# Fitting a minibinder to a halobacterial HxlR-family regulator

This site asks a binder to cover an oily stretch of methionine, leucine and aromatic side chains while also satisfying the charges and exposed backbone around it. The target is an HxlR-family DNA-binding transcriptional regulator from Halobacteria, possibly just one domain of it. All structures and outcomes here are model predictions, untested at the bench.

Target sequence: MSKSDRAETQHNHRMSTVFSLLGKAHTLAILKEFVLDDDAPIRFGELEDELDISPNTLSRRLDELVEAGFLERTQYDEIPPRVEYEMTQMLNDLEPMFRELDEWMDRYCSE

Starting binder, 65 residues: SEEEEEEDLPEEEREENRRYRREHGPYILLLARLVARRILRRGGDPDLARRVLQAGIDFYREARQ

This is the structural model for those sequences.
Amino acid sequence: MSKSDRAETQHNHRMSTVFSLLGKAHTLAILKEFVLDDDAPIRFGELEDELDISPNTLSRRLDELVEAGFLERTQYDEIPPRVEYEMTQMLNDLEPMFRELDEWMDRYCSE
Amino acid sequence: SEEEEEEDLPEEEREENRRYRREHGPYILLLARLVARRILRRGGDPDLARRVLQAGIDFYREARQ
């Protein structure tokens, strides 16, 4: 096996892991908050309020999304501490696909 | 701690994930198609586009189980 074949195999494994994460509840809704709305940093509490999601589930999904490279987390030294998330360039590159998918869903699934 | 208790979450969460995958399988497959198409339209690596599409197909197939 060449070095090219090994790198290709590693990329396929990571890609399967990304798709598995996309298939967990709330993941797509969280990603859409970043790509389809204002891309300003979003706080944990704002996501919790907007998505009607339990804080434990939201915390796990955000951790997984940061680990997968979709989001960056920033904690500010304030009292009390403020934690914010923003999309990475990897997620930002998906914006046009998310827009097309939302239009498709609106046409075929909103009724 | 609460964090340790999250790892033992009940069957309800696992069932929610299964239902979510069945409901969103076609959506995720379409996402894979659009990503692959955009790679090709931008002159990107055709092998990468094929792998993206195949990962979406594999996910969709598994979600139907």

At the start, the binder's second helix made most of the contacts, reaching from target R60 and R61, past the loop around target A25, to target M97 and L101. Its third helix lay against target M15 and F19. A script chose the edits, and each mutant was compared with the parent sequence, meaning the best design up to that point. Edits always refer to the binder.

## 1. R38I

Binder R38, in the second helix, rested against target M97. Replacing it with isoleucine was predicted to be severely damaging, and the edit was dropped. The model found no reliable binding arrangement. Possibly this partly exposed position suits a charged side chain better than a branched, oily one.

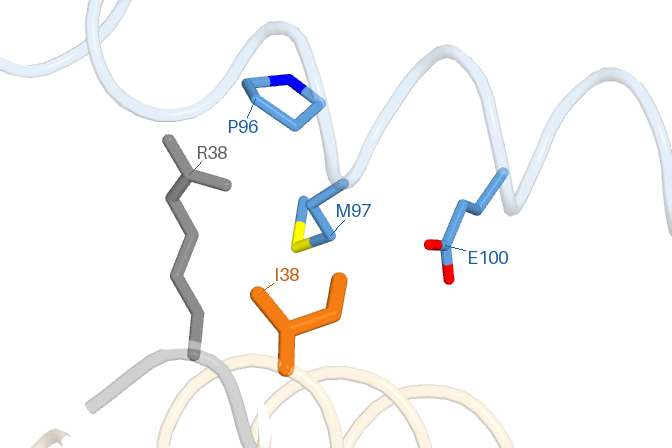
R38I near target P96, M97 and E100, with the old side chain gray, the new one orange and target residues blue. Dashes in these pictures mark polar contacts in a single prediction; some don't hold up in repeat predictions, and the text doesn't count them.

## 2. L9R and L31D

Binder L9 leaned on target R60 from a loop, while binder L31 sat against target M97 and L101. The mutant ranked far below the parent sequence and could not be placed with any certainty. Burying aspartate among nonpolar side chains is costly, and arginine could repel target R60, so either edit may have been responsible.

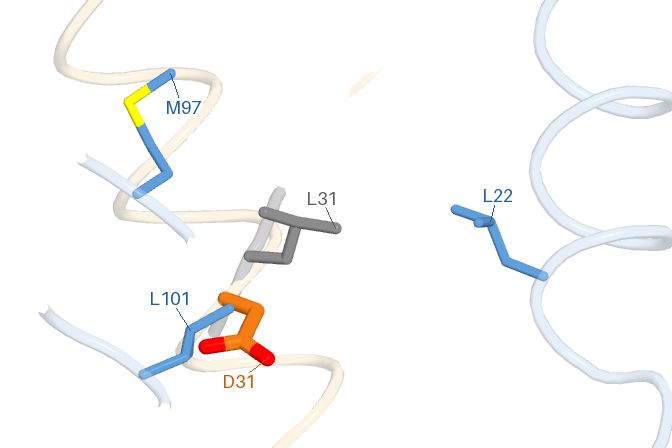
L31D among target L22, M97 and L101, with the mutant overlaid on the earlier design's pose.

## 3. E2F and D47S

Neither E2, in the binder's first helix, nor D47, in its third, had a lasting contact with the target. Together the edits were expected to enhance affinity, and this became the parent sequence.

Binder F2 grazed target S20, while binder S47 stayed clear. Elsewhere, binder E5 gained a hydrogen bond to target S20, binder R21 gained one to the backbone of target G23, and binder Y27 met target K32. The binder may have seated itself better, though neither edit can be credited alone.

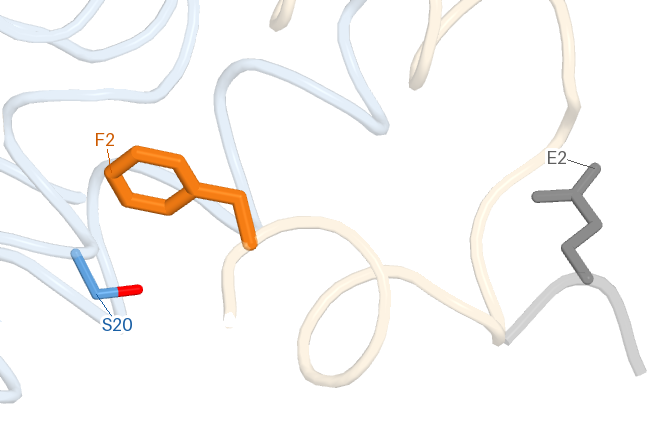
E2F beside target S20, with the old binder overlaid on the new pose.

## 4. E13L and N17Q

Binder E13 formed salt bridges with target R60 and R61. Binder N17 touched target K24 and hydrogen-bonded to the backbone of target A25. By the model, this mutant was far less likely to bind, and it was discarded. No convincing complex emerged. Leucine cannot pair with arginine's charge, and glutamine may be too long for the backbone bond.

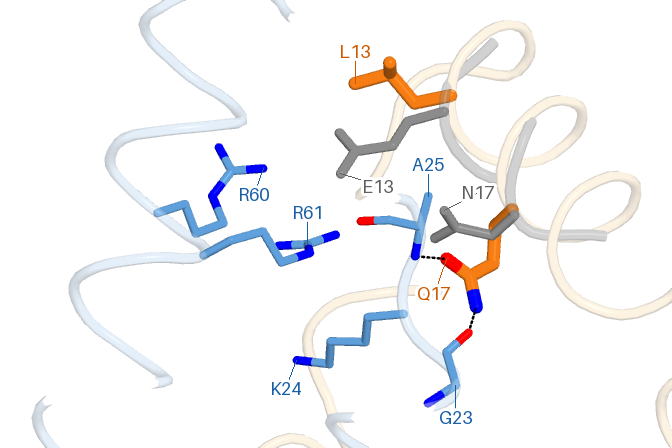
N17Q and E13L with target G23, K24, A25, R60 and R61.

## 5. Y20I and L30Y

Binder Y20 covered target G23, K24, A25 and L28, hydrogen-bonding to the backbone of the last. Binder L30 met target L101 and W104. The pair was predicted to destabilize the complex greatly, so the parent sequence stayed. The mutant had no well-defined placement. Isoleucine probably covers the loop less well than a flat ring, and tyrosine may crowd the leucine's space.

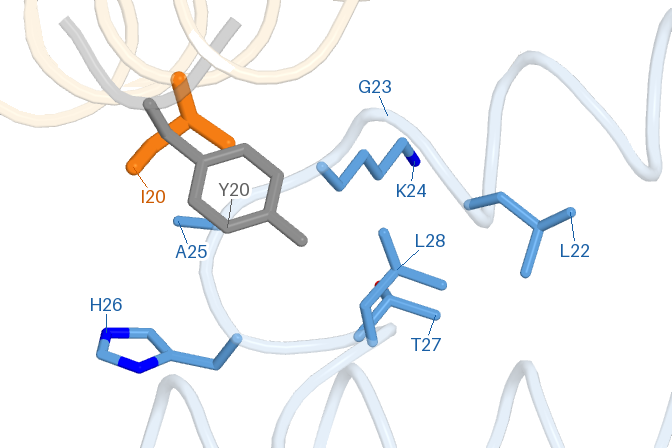
Y20I beside the target segment from L22 to L28.

## 6. Y27A and L34R

Binder Y27 contacted target L28, K32, L101 and M105, with hydrogen bonds to target K32 and D102. Binder L34 lay on target M97, E100 and L101. This mutant ranked much lower and was set aside. The model could not settle on a complex. Losing so broad an aromatic contact is a plausible cause, although this comparison alone could not separate the edits.

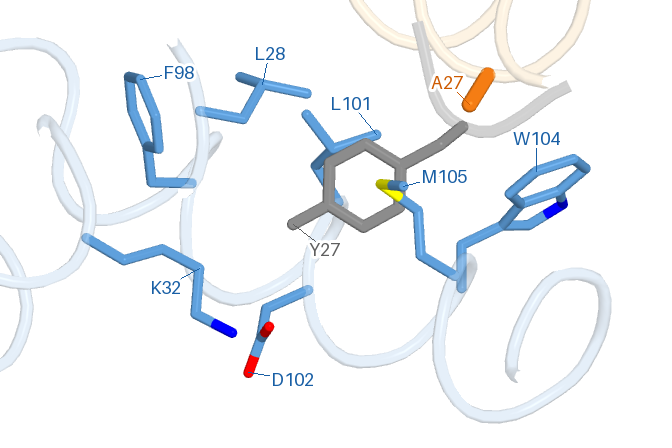
Y27A with surrounding target residues, including L28, K32, L101, D102 and M105.

## 7. E5K and E13Q

Binder E5 hydrogen-bonded to target S20, and binder E13 paired with target R60 and R61. A sharp reduction in affinity was expected, and neither edit was kept. No dependable binding geometry was found. Glutamine keeps glutamate's shape without its charge, which suggests that the charge mattered, though the lysine may also have contributed.

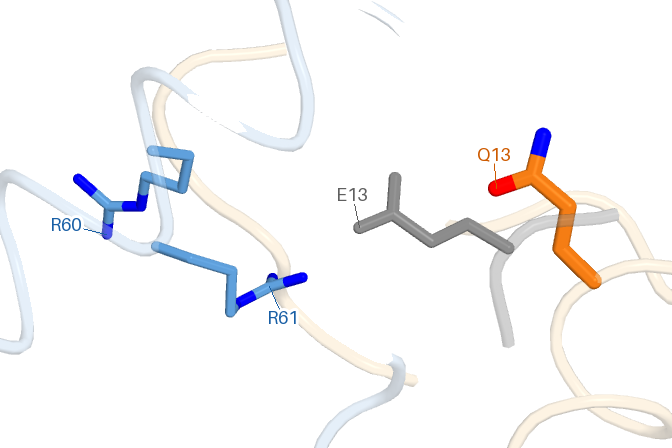
E13Q facing target R60 and R61.

## 8. H24I and A32Y

In the binder's second helix, H24 touched target L28 and A32 sat against target F19. These edits were predicted to be highly damaging and were rejected. The binder's position became uncertain. An alanine in direct contact often marks a tight space, so tyrosine may have held the helices apart; the effect of H24I was not isolated.

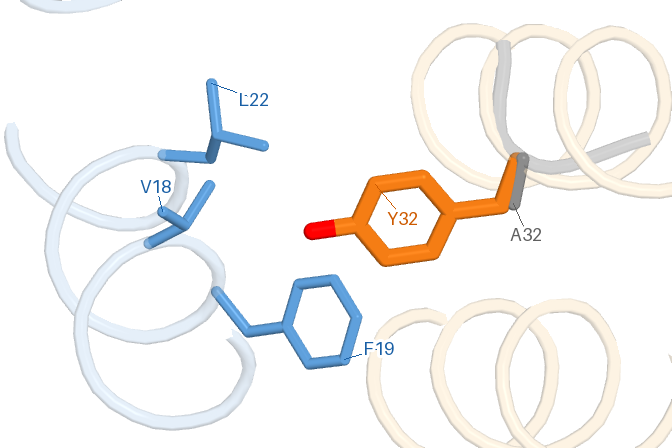
A32Y next to target V18, F19 and L22.

## 9. E13D and L34Q

Binder E13 bridged target R60 and R61, while binder L34 covered target M97, E100 and L101. The mutant ranked far lower, leaving the parent sequence in place.

Binder D13 only brushed target R60, suggesting that a negative charge also needs glutamate's reach. Binder Q34 kept target M97 and hydrogen-bonded to target E100, but binder R37 lost its salt bridge to that glutamate, perhaps through competition. Binder Y27 also lost its hydrogen bond to target K32.

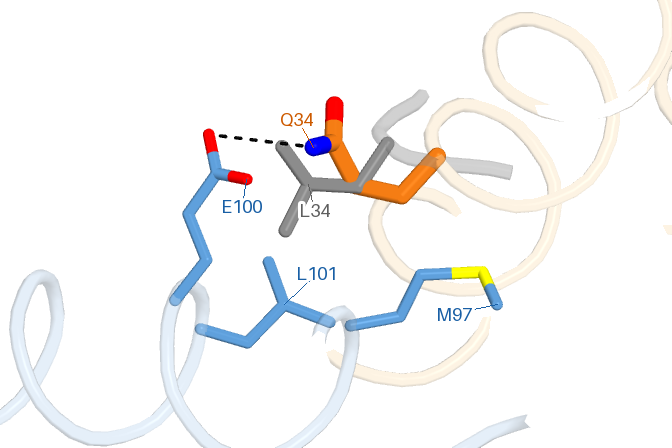
L34Q against target M97, E100 and L101.

## 10. E62R

Binder E62, near the end of the third helix, made no consistent target contact. Arginine there was predicted to be advantageous and was carried forward.

It made only glancing contact with target S16 and S20, and binder R21 lost its hydrogen bond to the backbone of target G23, so the contacts do not explain the gain. The target is acidic overall, and the charge reversal may have improved long-range electrostatics.

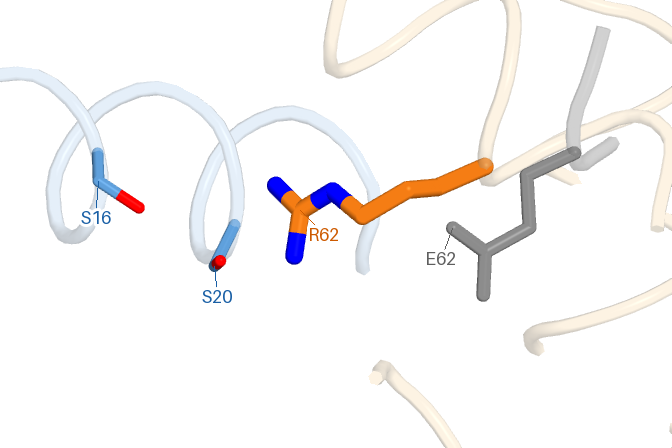
E62R near target S16 and S20.

## 11. G25A and R38D

Binder G25 sat within the second helix without a regular target partner, and binder R38 lay on target M97. The mutant ranked higher and became the parent sequence.

Binder A25 made no lasting contact, and binder D38 still touched target M97. Binder L34 lost target L101 and binder V35 lost target M97, so added packing was not the explanation. Alanine may have steadied the helix. Either charge could apparently be accommodated at position 38, consistent with a preference for polarity there.

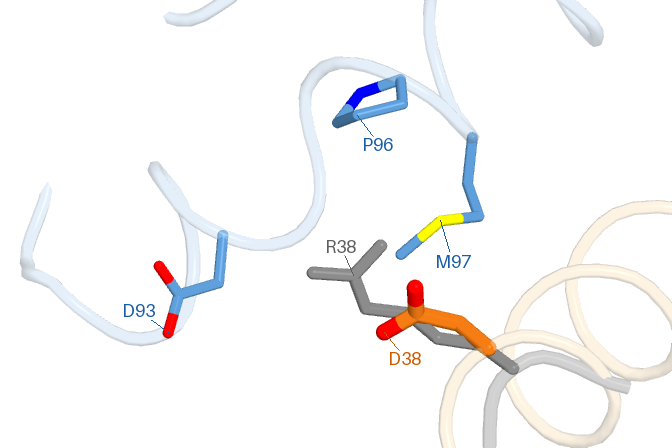
R38D beside target D93, P96 and M97.

## 12. H24N and L34R

By now binder H24 only skimmed target M105, and binder L34 contacted target M97 and E100. The edits were predicted to be tolerated, with essentially no change in rank, and were not adopted.

Binder N24 met target L28, while binder R34 lay along target M97 and L101 and formed a salt bridge with target E100. Binder Y20 and Y27 gained some packing, although the latter lost target W104. Arginine's nonpolar stem can probably stand in for leucine, which points to Y27A as the likelier problem in mutant 6.

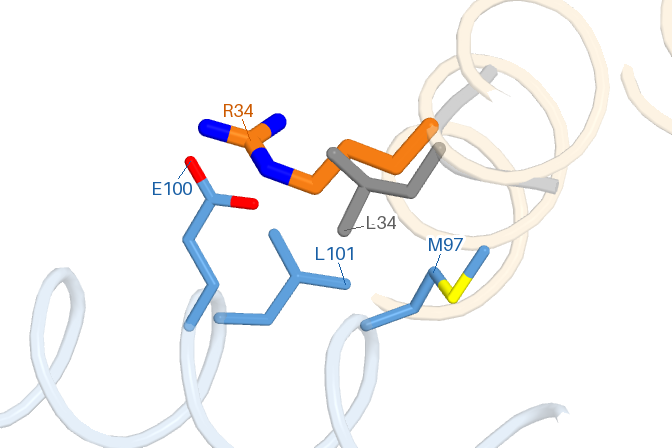
L34R with target M97, E100 and L101.

## 13. E16K and R51H

Binder E16 touched target A25 and hydrogen-bonded to target H26. Binder R51 lightly contacted target H11, N12 and M15. The model made this mutant less likely to bind, so it was dropped.

Neither new side chain held a contact, although binder V35 regained target M97. The lost contacts may account for the decline, and lysine could be unwelcome near the target's basic patch.

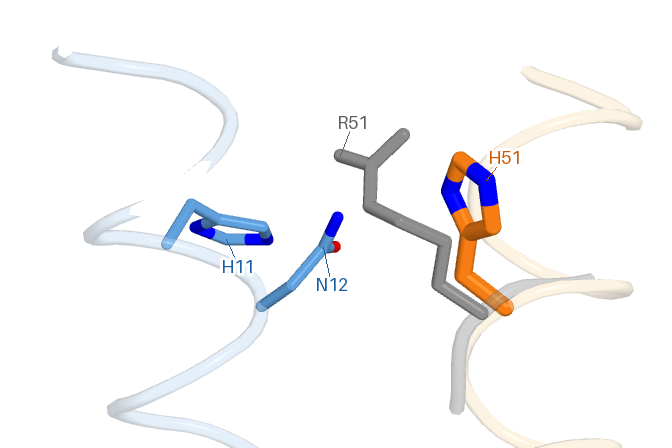
R51H near target H11 and N12.

## 14. A55S and R62E

On the binder's third helix, A55 nestled against target M15 and F19, and R62 grazed target S16 and S20. The combination was expected to reduce affinity and was not kept.

Binder S55 retained both partners, binder E62 had none, and binder V35 regained target M97. Undoing the favorable edit of mutant 10 probably explains at least part of the loss. A hydroxyl in a nonpolar contact may have added to it.

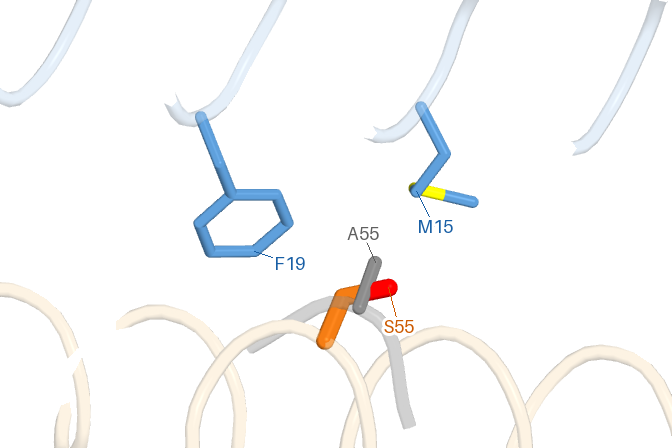
A55S against target M15 and F19.

## 15. E16Q and Y20F

Binder E16 contacted target A25 and hydrogen-bonded to target H26, while binder Y20 lay over target G23, K24 and A25. These edits were predicted to stabilize the complex, and both entered the parent sequence.

Binder Q16 kept target A25 without the hydrogen bond, and binder F20 held the tyrosine's contacts while adding target L28. Binder L31 gained target L101 and binder V35 gained target L94, though binder I28 lost target L22 and L28. The ring at position 20 thus seemed more important than its hydroxyl, but either edit could have supplied the gain.

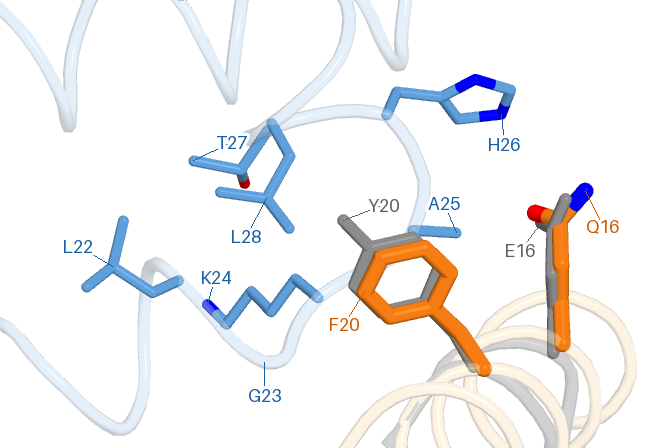
Y20F and E16Q along the target segment from L22 to L28.

## 16. Y27D and I28N

Binder Y27 lay against target L101, M105 and C109, and binder I28 against target F19. The mutant fell far down the ranking and was discarded. The model gave it no trustworthy bound position. Small polar groups at this nonpolar center would probably shed water without finding replacement hydrogen bonds.

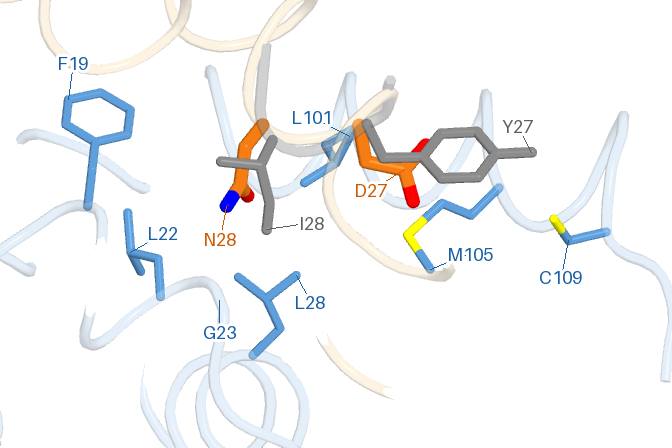
Y27D and I28N near target F19, L101, M105 and C109, with the mutant overlaid on the earlier design's pose.

## 17. L34Y

Binder L34 rested on target M97 and E100. Tyrosine was predicted to be strongly damaging, so leucine stayed.

The ring touched the same residues, but binder V35 lost target L94 and binder R37 lost its salt bridge with target E100. That bridge also disappeared in the mutant carrying glutamine here, but not in the tolerated one carrying arginine. Position 34 may therefore need to pack without disturbing its neighbors.

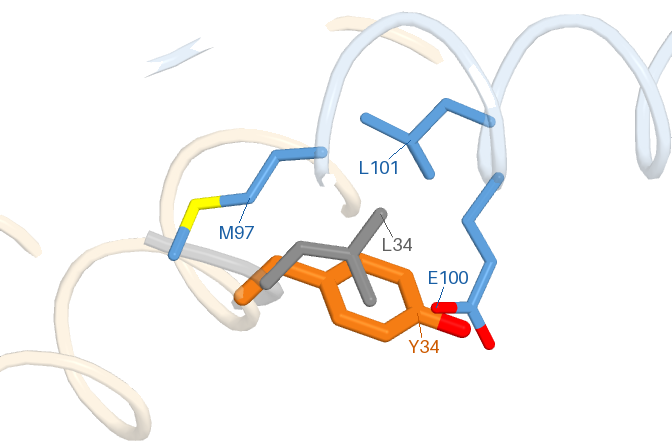
L34Y beside target M97, E100 and L101.

## 18. E13V and L48F

Binder E13 paired with target R60 and R61, and binder L48 just reached target M15. Predicted affinity dropped steeply, and the parent sequence was retained.

Binder V13 had no stable contact. Binder F48 settled against target M15 and binder I28 regained target L28, while binder L31 lost target M97. The missing salt bridges probably outweighed any added packing.

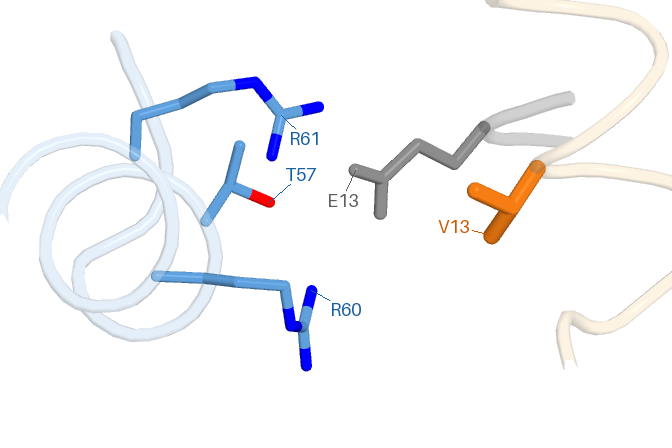
E13V near target T57, R60 and R61.

## The resulting design

The best design overall was mutant 15, carrying E2F, E16Q, Y20F, G25A, R38D, D47S and E62R. It ranked far higher than the start, and its interface was predicted with confidence.

Final sequence: SFEEEEEDLPEEEREQNRRFRREHAPYILLLARLVARDILRRGGDPSLARRVLQAGIDFYRRARQ

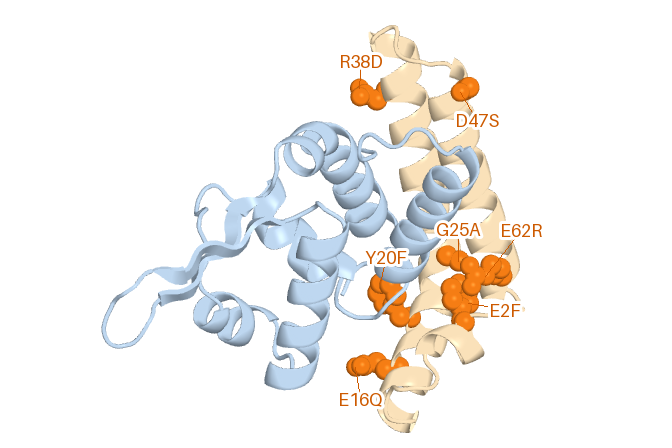
The final complex, with the target pale blue, the binder pale orange and side chains that differ from the start as orange spheres.

## What this target wants from a binder

The predictions favor a nonpolar center. Binder Y27, L30, L31, L34 and V35 covered the target surface from L94 to C109, while binder I28, A32, V52, A55 and F59 gathered around target M15 and F19. An aromatic ring appears best at binder position 27, and the small alanines at 32 and 55 seem worth keeping. Position 34 accommodated leucine or, alongside H24N, arginine.

Around that center, the predictions favor glutamate at binder position 13 for target R60 and R61. Every mutant that replaced it ranked far lower, although each carried a second edit. They also favor keeping binder N17 on the backbone of target A25, a ring at binder position 20 over the target loop, and binder R37 paired with target E100. At the binder's margins, arginine is preferred to glutamate at 62, and a charged residue to isoleucine at 38.

By the model, the things to avoid are short polar side chains in the oily center, bulky rings at binder positions 30, 32 and 34 (tested alone only at 34), and shortening or neutralizing the glutamate that reaches the target's arginine pair.